# Editing a minibinder against an EfeO-type cupredoxin-like protein

The target was an EfeO-type cupredoxin-like domain-containing protein from Candidatus Yanofskybacteria, possibly a single domain of it: MKINRSRLSLLFGMALMMVGGLLNNSTAAPREIKISIGKKNVFVVAGSKTSEIHVKAGEVVLLTFTVSKRDEDVSHTFTVNEFKDQGWDIELEEGTKSYKLVVPDKPGTYEFLCAIKCGPGHDDMKGKLVIE

The starting design was a helical minibinder of 68 residues: FDLERSLRSLKKMFRKFQEKLRRAGSPEERRELLEEYREKFRELEEEFGEEAPEEFAEIEEFFERNLP

Predicted starting complex, target first:
């Protein structure tokens, strides 16, 4: 990989020596997972058609929630009952907000859900947290 | 479910509904809001079930005064 040509004097390393850096480039920023609330009170996970979040045990993630300015104005949560004490119980606010969480070291499939009675669609306002 | 957070959400929903009602620009818009939200609050009350707080009775009285 070429270093930026305008910065060649800074670090002229062999591109191949830095290829390993591409494979290890996750050291600084947590992976962002974007979640929005759909029109029928459903969780929409970017890149998933089934409202599923796939993460690795011990991984640090950035959960970014977008809640539209809706007429109903009911509140929602994002709650994983098994991990409430580890911050996996978030009351969602209107707009876009991000939360940095550590994925529990407990591989398995868990349910995330809305813990607030939020009207039609509430019983289906859930998805899967898959910890690998 | 979380009853305390659900109750706070209900109170917020009712306050925001009343704000919409004040901003209604015609008797027709006002009636449509009343009919729509009466149904929404009744559906929400069913979700609460036996744990439905007395606030739902107060909300229903509001609709009784404002709809035939």
């Amino acid at each position: 990989m070429k270093i930026n040509r305008s910065r060649l004097s800074l670090l002229f390393g062999m591109a191949l020596m830095m290829v390993g850096g591409l494979l290890n480039n996750s050291t600084a920023a947590p992976r962002e997972i974007k979640i929005s609330i759909g029109k029928k009170n459903v969780f929409v996970v970017a890149g998933s058609k089934t409202s599923e979040i796939h993460v690795k045990a011990g991984e640090v993630v950035l959960l970014t929630f977008t809640v539209s300015k809706r007429d109903e104005d009911v509140s929602h949560t994002f709650t994983v009952n098994e991990f409430k004490d580890q911050g996996w119980d978030i009351e969602l606010e209107e707009g876009t907000k991000s939360y940095k969480l550590v994925v529990p070291d407990k591989p398995g499939t868990y349910e995330f859900l809305c813990a607030i009675k939020c009207g039609p669609g509430h019983d289906d306002m859930k998805g899967k947290l898959v910890i690998e | 479910f979380d009853l305390e957070r659900s109750l706070r959400s209900l109170k917020k929903m009712f306050r925001k509904f009343q704000e919409k009602l004040r901003r209604a620009g015609s008797p027709e818009e006002r009636r449509e809001l009343l009919e729509e939200y009466r149904e929404k609050f009744r559906e929400l009350e069913e979700e609460f079930g036996e744990e439905a707080p007395e606030e739902f009775a107060e909300i229903e009285e509001f609709f009784e005064r404002n709809l035939p």

The site consisted largely of two target loops, the mostly acidic Asp71 to Ser75 and the stretch from Ala115 to Pro120, with Asp89 and Glu91 on a nearby strand. The binder's first helix reached both loops and the strand, while its second helix lay against the target's Lys117, Gly119 and His122.

All structures and binding outcomes here are computational predictions, not measurements. Each mutant was compared with the parent, meaning the best design up to that point.

## 1. F1S

F1S made binding more likely, by the model, and this mutant became the parent. Phe1, in the binder's opening loop, had rested against the target's Lys117, whereas Ser1 made no lasting contact. Next door, the binder's Asp2 traded a backbone hydrogen bond with the target's Ala115 for a salt bridge with its Lys84. That pairing may explain the gain, although it came with the binder's Arg5 also nearing the positive Lys84.

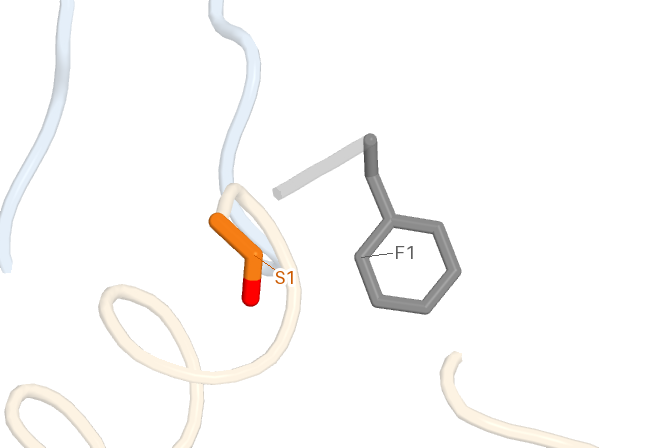
The F1S edit, with the old binder laid onto the new pose, the old side chain in gray and the new in orange; target residues, blue in the close-ups, are too distant to appear here. Each close-up shows one of several predicted models, with close polar atoms joined by dashes; the description keeps to bonds found in a majority of the models.

## 2. Y37E

The calculation disfavored Y37E. On the binder's second helix, Tyr37 had leaned on the target's Asp73 and hydrogen-bonded to it. Glu37 lost those interactions and set one carboxylate beside another, which probably added repulsion.

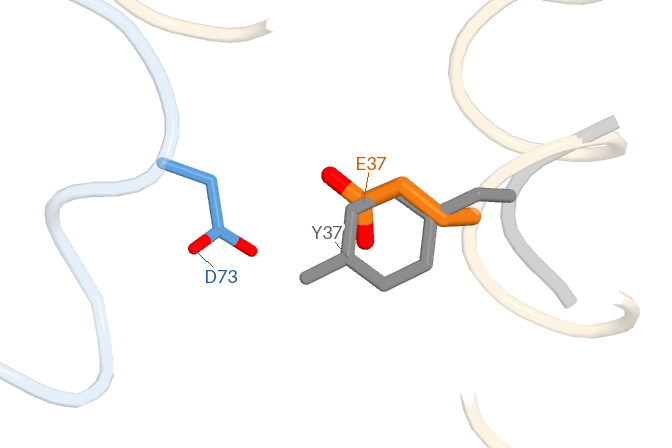
Y37E beside the target's Asp73.

## 3. D2A

D2A was predicted to be harmful. Asp2, at the start of the first helix, had paired with the target's Lys84 and touched its Ala115. Alanine only grazed Ala115 and had no charge to offer, suggesting that the salt bridge mattered.

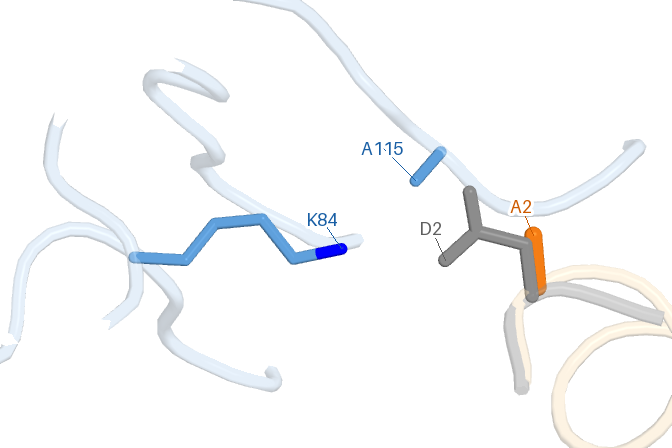
D2A with the target's Lys84 and Ala115.

## 4. L44E

With L44E, the binder was less likely to bind, by the model. Leu44, on the second helix, had sat against the target's Lys117. Glutamate formed no salt bridge with that lysine and instead hydrogen-bonded to the backbone of the target's Gly119, apparently a poor exchange for nonpolar contact.

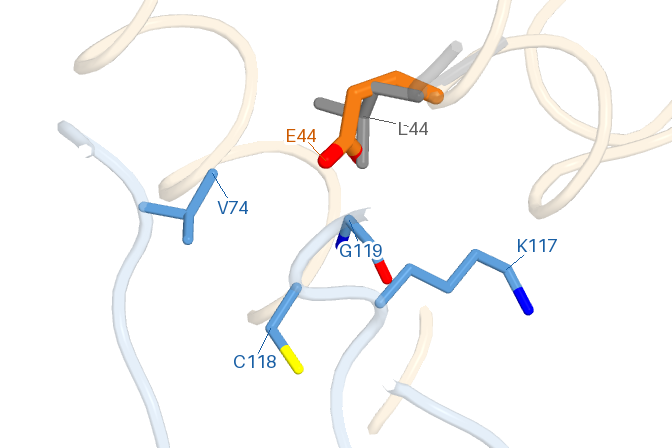
L44E with the target's Val74, Lys117, Cys118 and Gly119.

## 5. K16H

K16H was predicted to be harmless, but no improvement, so the parent stayed. Lys16, on the first helix, had only brushed the target's Glu72. His16 hydrogen-bonded to that residue's backbone, and the binder's Lys12 gained contact and a backbone hydrogen bond with the target's Val74. Why these additions brought no benefit was unclear.

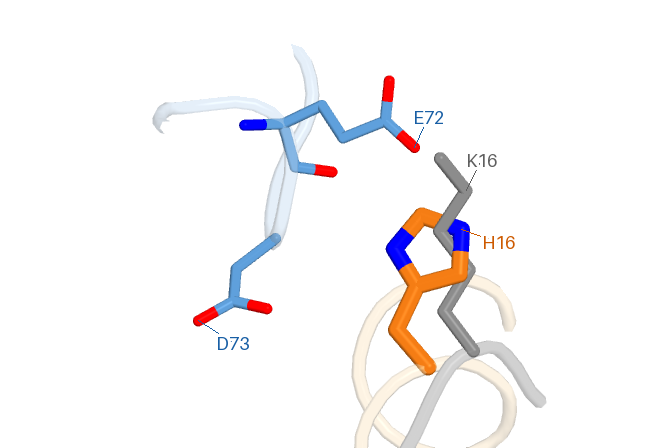
K16H near the target's Glu72 and Asp73.

## 6. E47Q

The calculation neither favored nor disfavored E47Q. Like Glu47 before it on the second helix, glutamine lay against the target's Lys117, Gly119 and His122 and hydrogen-bonded to the Gly119 backbone. The two side chains have nearly the same shape, so the negative charge seemed dispensable.

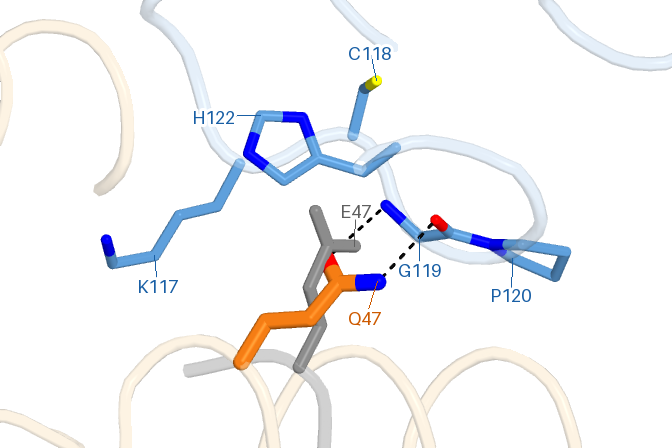
E47Q with the target's Lys117 to Pro120 and His122.

## 7. K16N

K16N left the binder about as likely to bind, by the model. Asparagine gave up lysine's faint contact with the target's Glu72 and found no replacement. Taken with K16H, this suggested that position 16 contributed little in this parent.

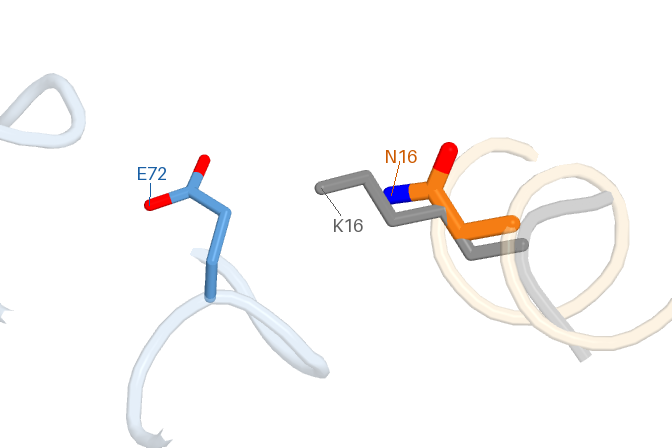
K16N near the target's Glu72.

## 8. E47R

E47R was strongly disfavored by the calculation. Arginine kept the contact and backbone hydrogen bond with the target's Gly119 but lost touch with its Lys117 and His122. The binder's Lys12 also lost its hydrogen bond to the target's Ser75. Since neutral glutamine had been tolerated, the likely trouble was arginine's length, its positive charge near Lys117, or both.

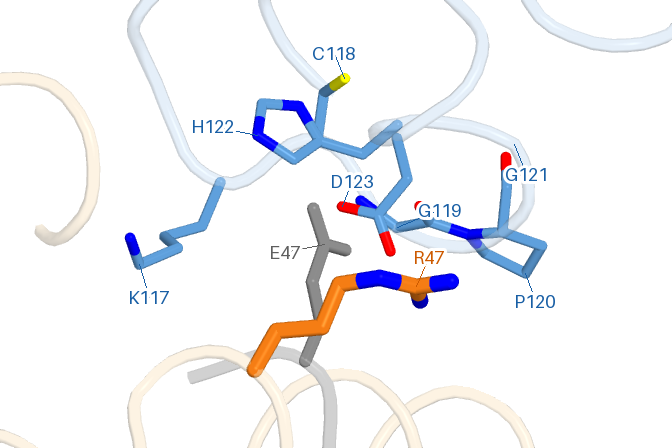
E47R with the target's Lys117 through Asp123.

## 9. D2N, S9D and E47R

Together, D2N, S9D and E47R were predicted to be very harmful. In the parent, Asp2 had paired with the target's Lys84, Ser9 on the first helix had hydrogen-bonded to its Ser75 backbone, and Glu47 had fitted against its Lys117, Gly119 and His122. The model could not place the mutant reliably, so its contacts were unknown. E47R had been very harmful alone, leaving the other edits' effects unresolved.

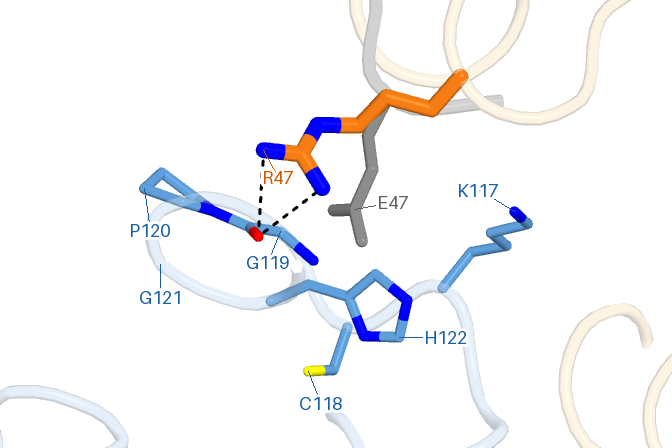
E47R, one of this mutant's edits, with the target's Lys117 through His122.

## 10. R8Y, K12Y and K16R

The combination of R8Y, K12Y and K16R, all on the first helix, made binding far less likely, by the model. Arg8 had formed a salt bridge with the target's Glu91, Lys12 had hydrogen-bonded to its Ser75, and Lys16 had skimmed its Glu72. No trustworthy pose emerged for the mutant. Replacing positive charges with bulky rings beside an acidic surface was a plausible cause, but no single edit could be blamed.

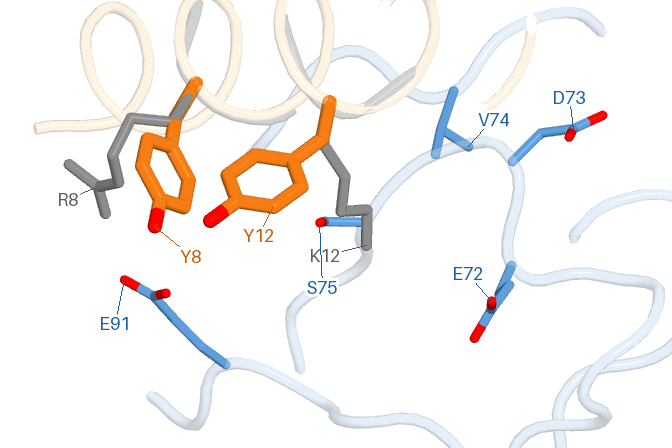
K12Y and R8Y laid onto the parent's pose, with the target's Glu72 to Ser75 and Glu91.

## 11. F48H

F48H was disfavored by the calculation. Histidine, like Phe48 on the second helix, still touched the target's Lys117. However, the binder's Leu44 lost contact with that lysine, and its Lys12 lost the hydrogen bond to the target's Ser75. A smaller, more polar ring may have supported the lysine's hydrocarbon chain less well and unsettled the fit.

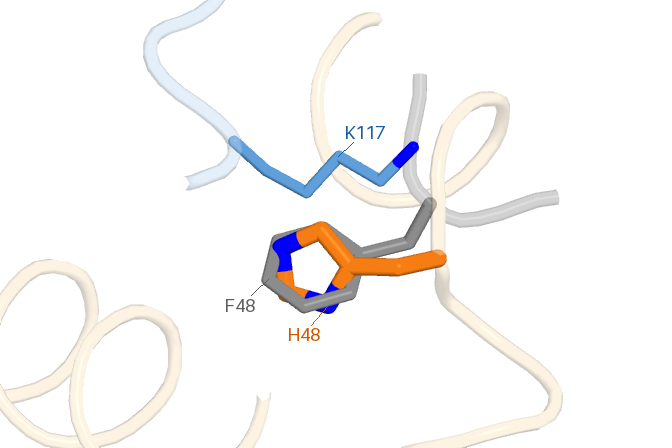
F48H against the target's Lys117.

## 12. L44I

L44I was predicted to be harmless, though not helpful, and was not kept. The side chain's contact shifted from the target's Lys117 to its Gly119. Set against L44E, this suggested that nonpolar character mattered more here than exact shape.

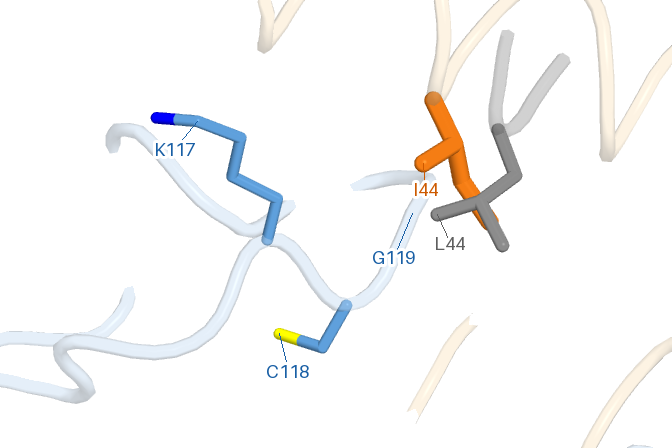
L44I with the target's Lys117, Cys118 and Gly119.

## 13. S6Q, R8H and E43M

The calculation strongly disfavored the mutant carrying S6Q, R8H and E43M. On the first helix, Gln6 touched the target's Ile116 and Lys117 but lacked serine's hydrogen bond to the Lys117 backbone, and His8 lost arginine's salt bridge with the target's Glu91. On the second helix, Met43 touched the target's Pro120, as glutamate had.

Elsewhere, the binder's Asp2, Arg5 and Glu47 parted from the target's Lys84, Ile116 and His122, respectively. The damage was widespread and could not be assigned to one edit.

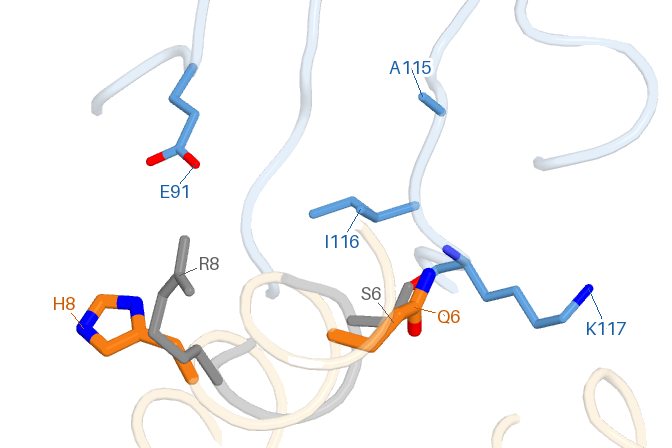
S6Q and R8H with the target's Glu91, Ala115, Ile116 and Lys117.

## 14. E47D

E47D was predicted to be helpful, and the mutant became the parent. Aspartate kept glutamate's interactions with the target's Lys117, Gly119 and His122 and added a hydrogen bond to its Cys118 backbone. The shorter side chain probably suited the loop's backbone better, enough to offset sitting near the target's negative Asp123. Meanwhile, the binder's Met13 lost contact with the target's Val74.

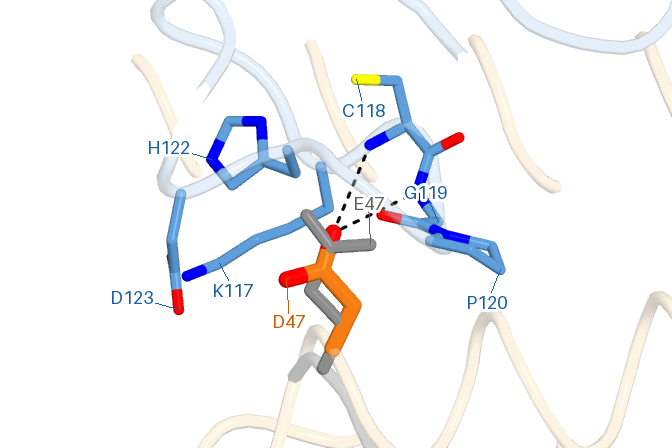
E47D with the target's Lys117 to Pro120, His122 and Asp123.

## 15. F63I

F63I made binding neither more nor less likely, by the model, and the parent stood. Position 63 lay on the binder's third helix, where neither side chain engaged the target, consistent with the lack of effect.

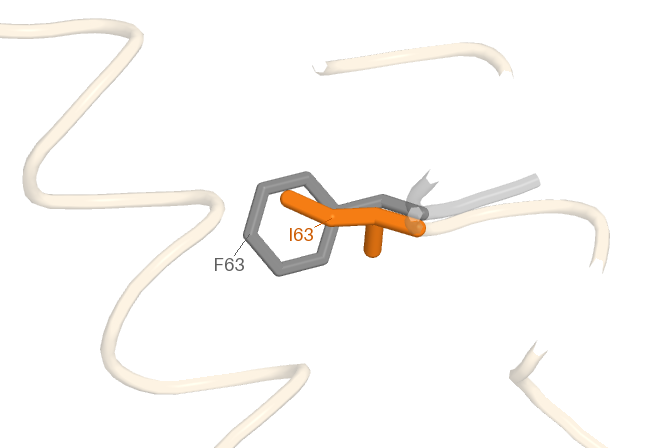
F63I, with no target residue near enough to be drawn.

## 16. M13A, E36K and K40I

M13A, E36K and K40I were jointly favored by the calculation and were kept. On the first helix, Ala13 touched the target's Asp73, as methionine had. On the second, Lys36 formed a salt bridge with the target's Asp71, where glutamate had made no lasting contact. Ile40 gave up lysine's salt bridge with Asp73 and rested against the target's Glu72.

Neighboring binder residues changed partners too. Tyr37 moved its hydrogen bond from Asp73 to the Asp71 backbone, Lys12 bonded to the Asp73 backbone, and Lys16 traded a salt bridge it had by then formed with Glu72 for contact with Asp73. The acidic loop may have been better matched overall, but no edit was isolated.

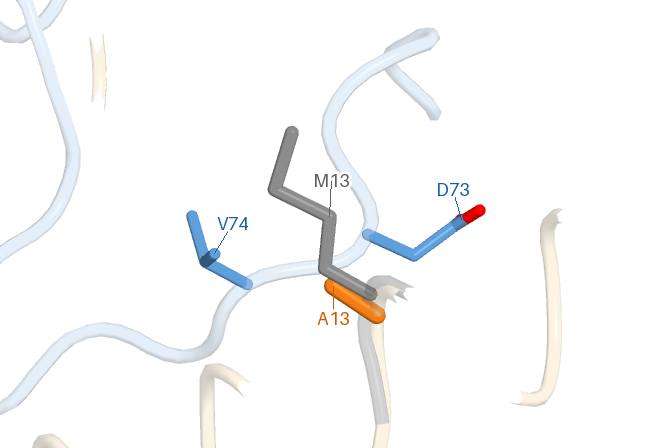
M13A with the target's Asp73 and Val74.

## The final design

The best design carried F1S, M13A, E36K, K40I and E47D: SDLERSLRSLKKAFRKFQEKLRRAGSPEERRELLEKYREIFRELEEDFGEEAPEEFAEIEEFFERNLP

By the model, it was far more likely to bind than the starting design, and its interface was predicted with confidence.

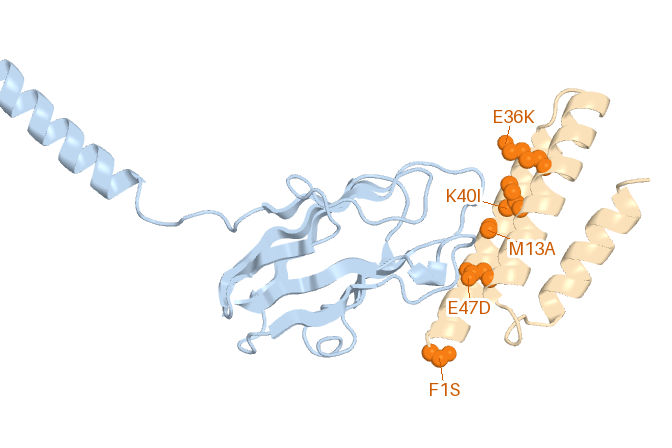
The whole final complex, with the target in pale blue, the binder in pale orange and side chains that differ from the start as orange spheres.

## What this target wants

Around the target's Lys117 to Gly119, the predictions favored nonpolar support, from leucine or isoleucine at binder position 44 and phenylalanine at 48, together with a short aspartate at 47 to bond with the loop's backbone. They also favored serine over phenylalanine at 1, and aspartate at 2 to pair with the target's Lys84.

Facing the target's acidic loop, the calculation favored the binder's Tyr37 and, as a set, Ala13, Lys36 and Ile40. The preferred designs also kept the binder's Arg5 and Arg8 opposite the target's Asp89 and Glu91, and the binder's Ser6, Ser9 and Lys12 as hydrogen-bonding partners, though none of these was tested alone. Positions 16 and 63 tolerated the single edits tried.

The predictions argued against glutamate at binder positions 37 or 44, alanine at 2, histidine at 48 and, most strongly among single edits, arginine at 47.